The target is a DUF1349 domain-containing protein from Sphaerochaeta, and the sequence used may represent one domain of it. The site lay across several of its strands and neighbouring loops, and the binder was a nanobody.

Target sequence: MGKPRSWDKDHRTVSLSVEPQMHLPDGPLLLAVSDDDFSCNMTLSSSGNHVFAGVCFYHLDTDYIGIGISTESLEIHVMINGFLNYSRIPLKEGSNQAIWSMKRRGSHLSIGYRRQSSDSVTWVGSYTLPGIQKSVSFGPYFANEGSEDAKASMSALDYKKEI

Starting nanobody: QVQLVESGGGSVQPGESLRLSCQASGRLSDFNNVAWYRQAPGKQRELVARINSAGKTEYGDSAWGRFTISRDNTRNTVYLQMTSLNVEDTAVYYCNGIRISPRRRFAADDYWGRGTQVTVSS

Structure prediction before any mutation:
């Protein structure tokens, strides 16, 4: 198992290189930990046509949600109690950049995105991850399915604790 | 390229049993989930049973105590033992597998077999 990279949820901008997998794509996970109910927005972007950029909620290797977008498709990973539900949905107008929205209310987790700040959020789904008591890990992920190095960034991070 | 191939379908009378097999051309141990789905004419595809790499199982409502899924990694095969079959079980049964790389989070591949017909008629 590869170790995810961590970042402080108070950082406003993160930039990094995303290396190709010579035969299988790899991507970094940039996870922060929160004990809060919260709402979070972030802008994710990448260079290249075969890079997925998206967000995840992570509790355990048996319990996580990851949703990402490329220029060609949306992918949805929902691992609950050790069973993965996976979809890859073709997109008519995919993008190298999107604004991602995340909401947490206890063990209830929601992920959506929009292309521009003037758009309404397309909520992809809401999920319950059983077993979350207090802390959840969350953050951007990137996966490079291409053959060349790509650059990726997170910017415009907006994290709001809910009371 | 990994393929999933179903076998064991056929025509039976109500109350009889069938055993379906799903054989992977690669290592079955690379699959997080293997599942049986079915689709009757004019109906949506529905989950019948699934089994994960730890051997945990889940069953759809249609299976309700009559079907048993099992996994044999040495034979690269997942079985669906069906008993007490009735006419409502008539469908094409599909094997589905989801592979996850142990080194790559959020990278999965979805594989479907071509299906095997099960027909229950008197």
């Amino acid at each position: 198992m590869g170790k995810p990279r961590s970042w402080d949820k108070d950082h406003r901008t993160v930039s990094l290189s995303v290396e190709p997998q010579m035969h299988l794509p790899d991507g970094p996970l940039l996870l922060a930990v929160s004990d809060d109910d919260f709402s979070c927005n972030m802008t994710l972007s990448s260079s290249g046509n075969h890079v997925f950029a998206g967000v995840c909620f992570y509790h355990l290797d048996t319990d996580y949600i990851g949703i990402g977008i490329s220029t060609e498709s949306l992918e949805i990973h929902v691992m609950i109690n050790g069973f993965l539900n996976y979809s890859r949905i073709p997109l008519k107008e995919g993008s190298n950049q999107a604004i991602w929205s995340m909401k947490r209310r206890g063990s209830h987790l929601s992920i959506g995105y929009r292309r521009q700040s003037s758009d309404s959020v397309t909520w992809v789904g809401s999920y319950t991850l059983p077993g979350i008591q207090k802390s959840v890990s969350f953050g951007p992920y990137f996966a490079n399915e291409g053959s060349e190095d790509a650059k990726a960034s997170m910017s415009a991070l907006d994290y709001k604790k809910e009371i | 390229q990994v393929q999933l191939v179903e076998s064991g379908g056929g025509s039976v009378q109500p109350g009889e049993s069938l055993r379906l097999s799903c054989q992977a051309s690669g290592r079955l141990s690379d699959f997080n989930n293997v599942a049986w789905y079915r689709q009757a004419p004019g109906k949506q595809r529905e989950l019948v049973a699934r089994i994960n790499s730890a051997g945990k199982t889940e069953y759809g409502d249609s299976a309700w105590g009559r079907f048993t899924i099992s996994r044999d990694n040495t034979r690269n095969t997942v079985y669906l033992q069906m008993t007490s079959l009735n006419v409502e079980d008539t469908a094409v049964y599909y094997c589905n597998g989801i592979r996850i790389s142990p080194r790559r989070r959020f990278a999965a591949d979805d594989y479907w077999g071509r299906g095997t017909q099960v027909t229950v008629s008197s």

Residues are numbered sequentially along each chain, without an antibody numbering scheme. All structures, and all verdicts on whether binding rose, fell or held steady, were computed rather than measured.

At the start, the nanobody's CDR1 and CDR2 loops met the target's Asn81 to Asn85. From CDR3, Phe106 lay against the target's Cys56, Tyr64, Gly66, His77 and Tyr141. Every swap below was made in the nanobody.

## Design 1: position 102

Swapping proline 102 to asparagine in CDR3 gave a better predicted binder, which became the current lead. Neither residue touched the target steadily, although the nanobody's Asn32 gained a contact with target Met79. Removing proline's rigid ring may have let the loop settle differently, but the contacts gave no direct explanation.

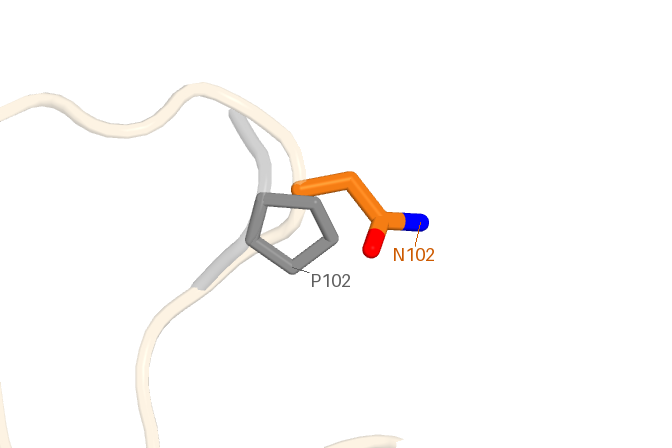
Proline 102 to asparagine, with the old side chain gray and the new one orange; target residues, blue in these close-ups, are too distant to appear here. The close-ups each come from a single predicted structure, whose polar contacts are dashed; some don't hold up in repeat predictions, and the text doesn't count them.

## Design 2: positions 51, 104 and 108

With isoleucine 51 to proline, arginine 104 to tyrosine and alanine 108 to serine, computed binding went down sharply. In the current lead, Ile51 grazed target Phe83, Arg104 had no lasting partner and Ala108 rested on target Tyr86. The variant could not be placed reliably. Proline may have distorted the backbone at the start of CDR2, but no swap could be singled out.

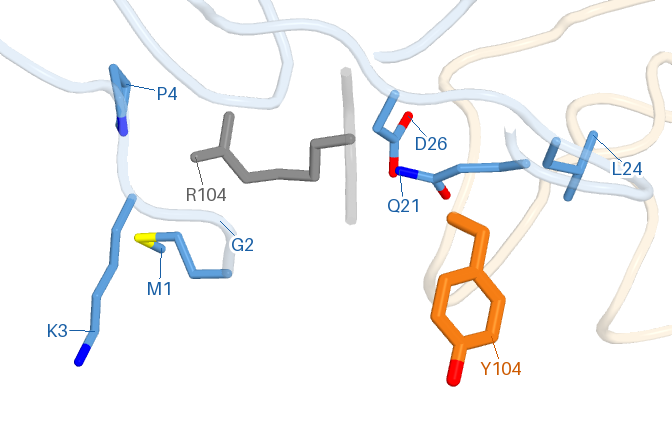
Arginine 104 to tyrosine, laid onto the earlier pose, near target Gln21, Leu24 and Asp26.

## Design 3: position 98

Changing isoleucine 98 to leucine in CDR3 was predicted to weaken binding greatly. Ile98 had sat against target Leu84 and Tyr86, and the leucine version had no dependable pose. The two residues are equally large and similarly hydrophobic, but isoleucine branches nearer the backbone, so shape probably mattered here.

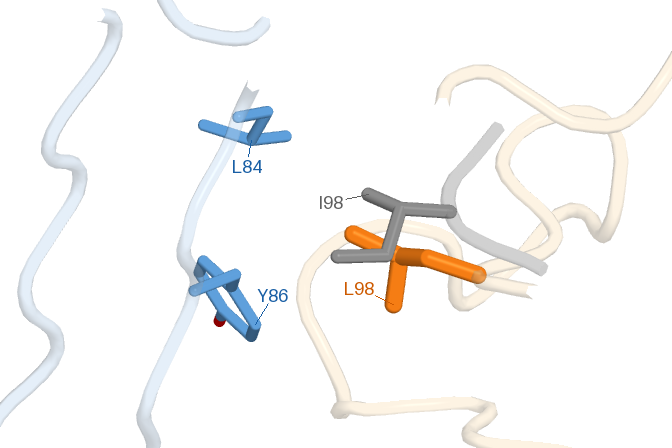
Isoleucine 98 to leucine, beside target Leu84 and Tyr86.

## Design 4: position 107

Alanine 107 to serine, also in CDR3, left computed binding essentially unchanged. Alanine had only brushed target His77, whereas serine touched and hydrogen-bonded to target His23. A new hydrogen bond may only repay the cost of giving up bonds to water. The current lead kept alanine.

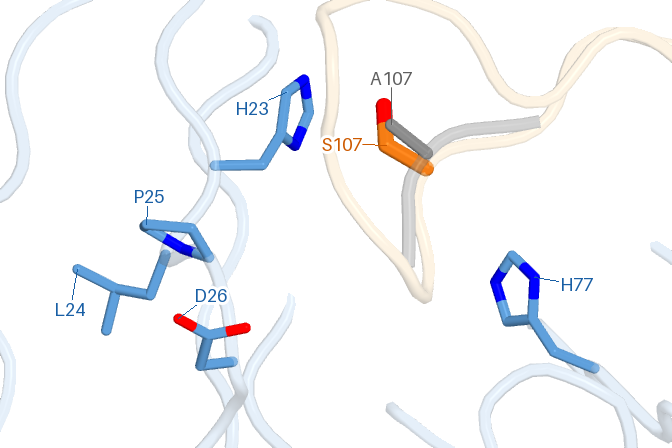
Alanine 107 to serine, with target His23, Pro25, Asp26 and His77.

## Design 5: position 33

The design that took asparagine 33 to tryptophan in CDR1 scored far below the current lead. Asn33 had nestled against target Phe83 and Leu84 and hydrogen-bonded to the Leu84 backbone. No convincing complex emerged with tryptophan, whose large ring probably could not reproduce that close polar fit.

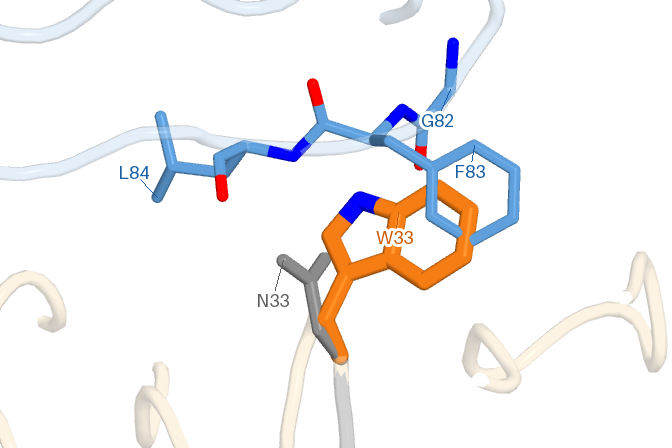
Asparagine 33 to tryptophan, overlaid on the earlier pose, by target Gly82, Phe83 and Leu84.

## Design 6: positions 33, 52 and 106

Combining asparagine 33 to glycine, asparagine 52 to glutamine and phenylalanine 106 to tyrosine made a much poorer predicted binder, with an uncertain pose. Glycine removed the side chain that met target Leu84. Glutamine lengthened the one that lay on target Phe83 and bonded to the Gly82 backbone. Tyrosine added a hydroxyl to a ring already surrounded by target residues. Any of these could have caused the drop.

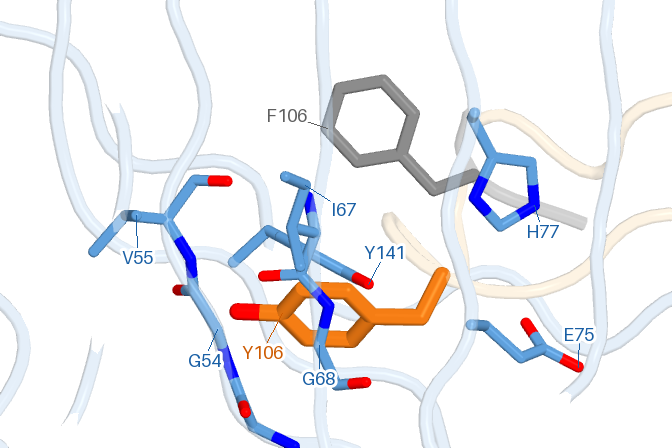
Phenylalanine 106 to tyrosine, laid onto the earlier pose, among target Gly54, Ile67, Glu75, His77 and Tyr141.

## Design 7: positions 56 and 104

Computed binding went up with lysine 56 to aspartate and arginine 104 to asparagine, and both swaps entered the current lead. In CDR2, Asp56 stayed on target Phe83 but lost lysine's hydrogen bond to the Asn81 backbone. In CDR3, Asn104 bonded to the backbone of target Phe142, where arginine had held no steady contact. A short amide suits such a bond, making it a plausible source of the gain, though the swaps were made together.

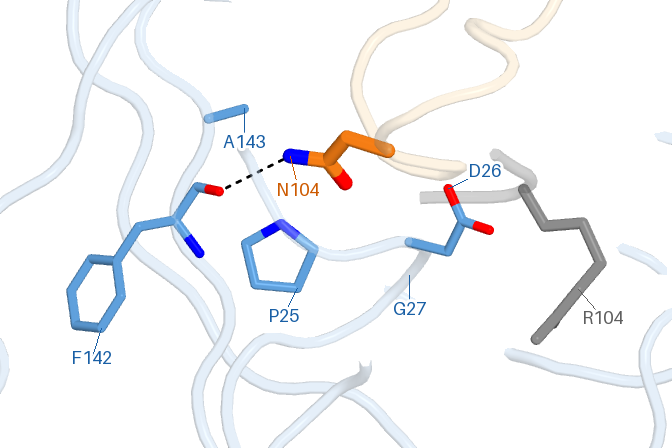
Arginine 104 to asparagine, with the old binder laid onto the new pose, near target Asp26, Gly27 and Phe142.

## Design 8: positions 32, 105 and 106

Asparagine 32 to glutamine, arginine 105 to leucine and phenylalanine 106 to isoleucine together scored well below the current lead. Asn32 had bonded to the backbone of target Gly82, Arg105 had formed a salt bridge with target Asp61, and Phe106 had spread across the strands. The variant found no trustworthy placement. Isoleucine may have covered too little of the surface that the flat ring had occupied, but its effect was not isolated.

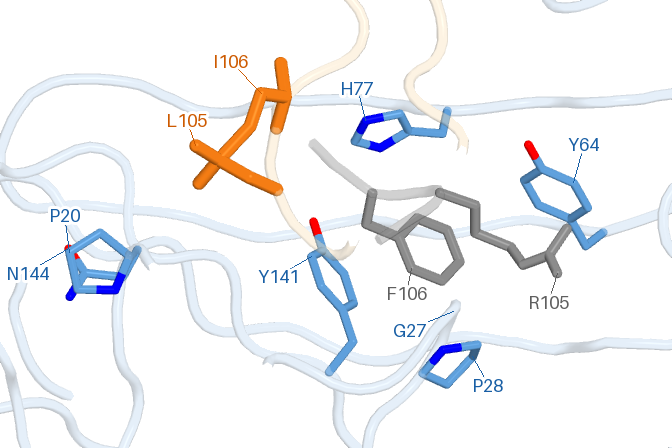
Phenylalanine 106 to isoleucine and arginine 105 to leucine, overlaid on the earlier pose, with target Pro28, Tyr64, His77 and Tyr141.

## Design 9: positions 56, 58 and 105

Returning aspartate 56 to lysine, along with glutamate 58 to aspartate and arginine 105 to proline, was predicted to strengthen binding. All three swaps passed into the current lead. Lys56 regained its bond to the target's Asn81 backbone, and Asp58 lay on target Phe83 as glutamate had. Pro105 gave up the salt bridge to target Asp61 and rested on Leu29 and Tyr64, nonpolar surfaces suited to its ring.

Nearby, the nanobody's Asn104, Ala107 and Asp109 gained contacts with target Leu29, Asp26 and Pro25, respectively. Its Asn32 and Ala108 lost hydrogen bonds, and its Ile100 left target Leu84. Proline may have shaped CDR3 to follow the target loop, although the credit belonged to the combination.

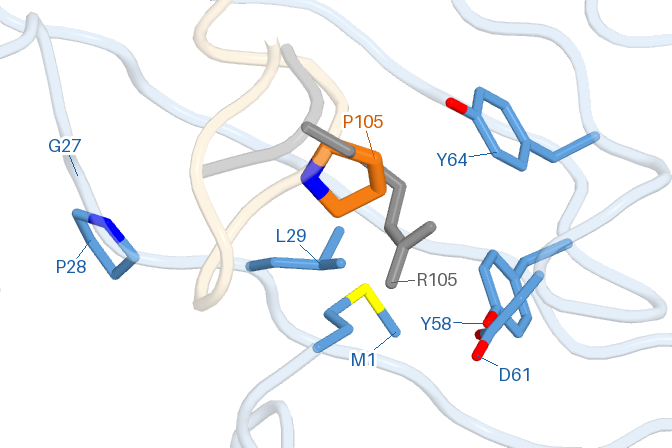
Arginine 105 to proline, with target Gly27, Leu29, Asp61 and Tyr64.

## Design 10: positions 57, 104 and 107

After threonine 57 to proline, asparagine 104 to arginine and alanine 107 to serine, computed binding fell steeply. Position 57 still only skimmed target Phe83, but the pose shifted. Arg104 traded asparagine's bonds to the target's Gly27 and Phe142 backbones for salt bridges with Glu75 and Glu145. Residue 107 left target Pro25 and Asp26 and made a backbone hydrogen bond to His77. The nanobody's Lys56, Pro105 and Phe106 also lost contacts, and the new charge pairs apparently did not compensate.

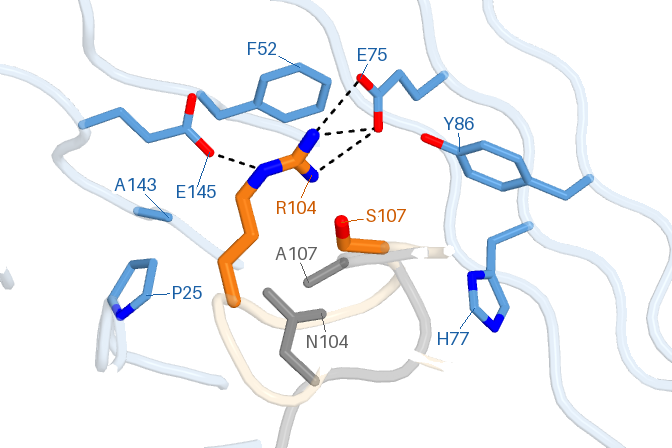
Asparagine 104 to arginine and alanine 107 to serine, with the old binder laid onto the new pose, near target Glu75, His77 and Glu145.

## Design 11: positions 103 and 105

Arginine 103 to phenylalanine with proline 105 to tyrosine produced a far poorer predicted binder, whose pose was unresolved. Arg103 had paired with target Asp26, which an uncharged ring cannot do. Tyrosine may also have been too bulky where proline had met target Leu29 and Tyr64.

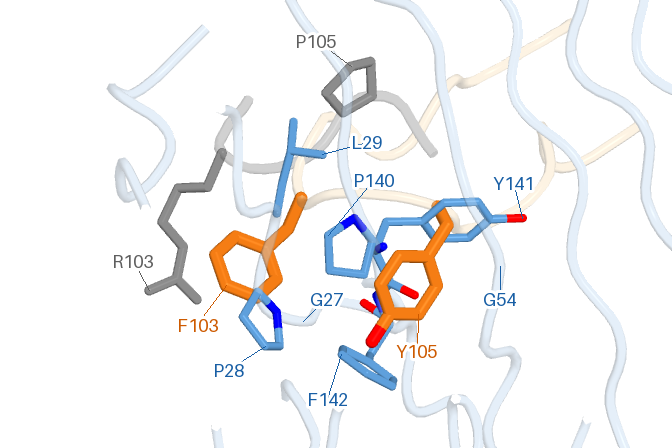
Proline 105 to tyrosine and arginine 103 to phenylalanine, laid onto the earlier pose, by target Pro28, Leu29 and Tyr141.

## Design 12: positions 51 and 103

Swapping isoleucine 51 to leucine and arginine 103 to isoleucine was predicted to weaken binding markedly. The nanobody took a different pose, with neither new residue in steady contact. Ile51 had not held the target either, whereas Arg103 had bridged to target Asp26. Losing that charge pair was a possible cause shared with design 11, though neither design removed it alone.

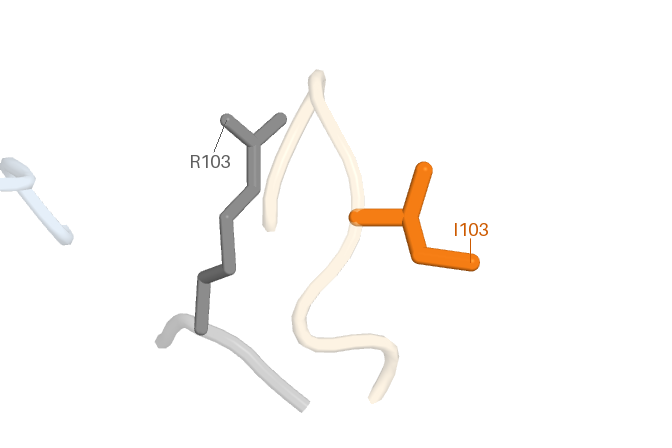
Arginine 103 to isoleucine, with the old binder laid onto the new pose and no target residue near enough to draw.

## Design 13: position 104

On its own, asparagine 104 to arginine scored far below the current lead and yielded no reliable complex. Asn104 had fitted against target Gly27 and Leu29 while bonding to the Gly27 and Phe142 backbones. Earlier leads had tolerated arginine here, so the loop may have come to depend on the compact amide as the surrounding sequence changed.

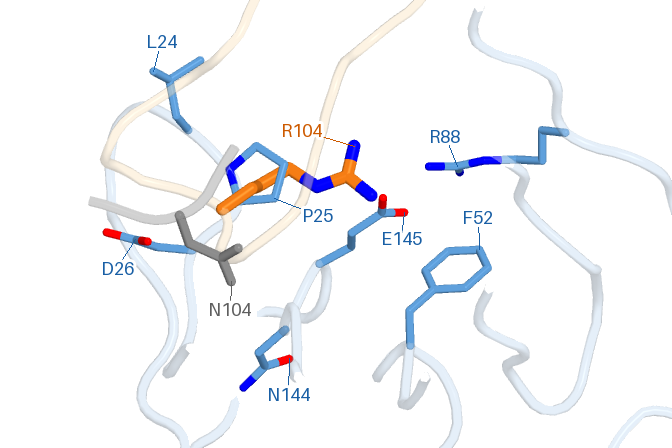
Asparagine 104 to arginine, overlaid on the earlier pose, near target Asp26, Phe52 and Glu145.

## Design 14: positions 104 and 107

Pairing asparagine 104 to arginine with alanine 107 to serine sent computed binding far down, and the placement was again uncertain. Ala107 had rested on target Pro25 and Asp26. The arginine swap had been enough for a large drop by itself, so this showed only that serine did not rescue it.

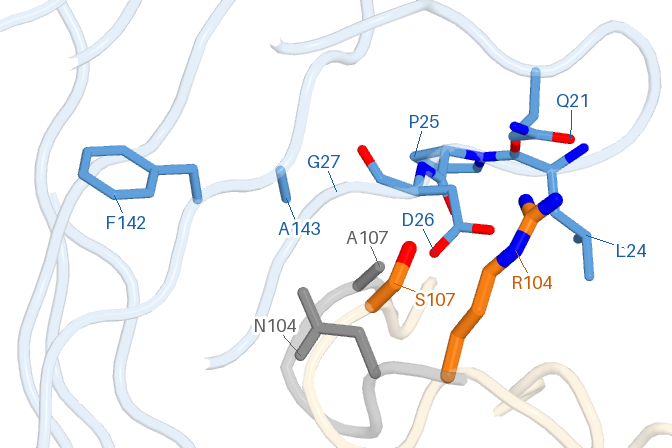
Asparagine 104 to arginine and alanine 107 to serine, laid onto the earlier pose, with target Pro25, Asp26, Gly27 and Phe142.

## Design 15: position 54

Alanine 54 to tyrosine in CDR2 was a much poorer predicted binder, with no credible pose. Ala54 had made no steady target contact, so the contacts did not explain the loss.

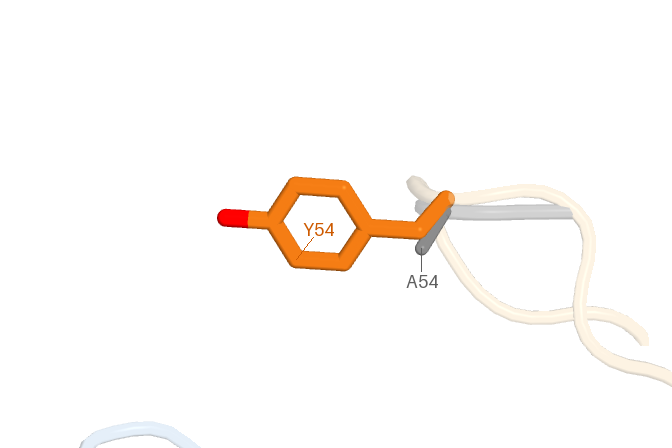
Alanine 54 to tyrosine, overlaid on the earlier pose, with no target residue close enough to show.

## What the target wants

Design 9 was the best overall and scored far above the start, although its predicted interface was only moderately confident. Its net swaps were glutamate 58 to aspartate, proline 102 to asparagine, arginine 104 to asparagine and arginine 105 to proline.

Final nanobody: QVQLVESGGGSVQPGESLRLSCQASGRLSDFNNVAWYRQAPGKQRELVARINSAGKTDYGDSAWGRFTISRDNTRNTVYLQMTSLNVEDTAVYYCNGIRISNRNPFAADDYWGRGTQVTVSS

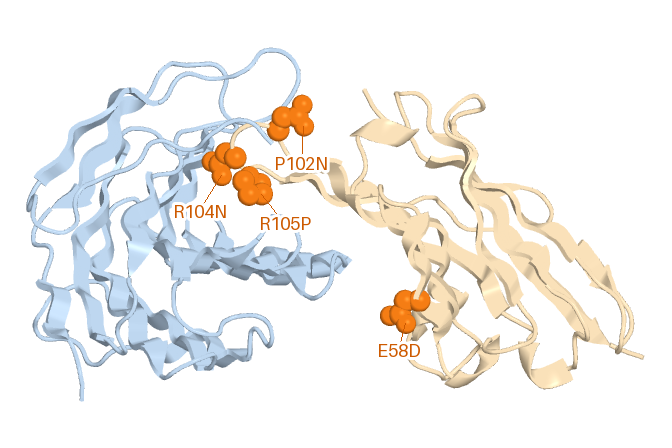
The final complex, with the target pale blue, the binder pale orange and side chains that differ from the start as orange spheres.

In CDR3, the predictions favored a flat, nonpolar ring at 106 against the target's strands, though Phe106 was never swapped alone. Around it, they favored a positive charge at 103 for target Asp26, a short amide at 104 for the Gly27 and Phe142 backbones, and proline at 105 against Leu29 and Tyr64. A small residue suited 107.

Along the target's Asn81 to Asn85, the favored arrangement had the nanobody's Asn33, Asn52 and Lys56 bonding to backbone, Arg50 bonding to Asn85, and Ile98 resting on Leu84.

The predictions argued most clearly against tryptophan at 33, leucine at 98, tyrosine at 54 and, in the final loop, arginine at 104. Hydrophobic replacements at 103 also fared badly, but only alongside other swaps. Overall, close fit and hydrogen bonds to the target's backbone appeared to count for more than added bulk or new salt bridges.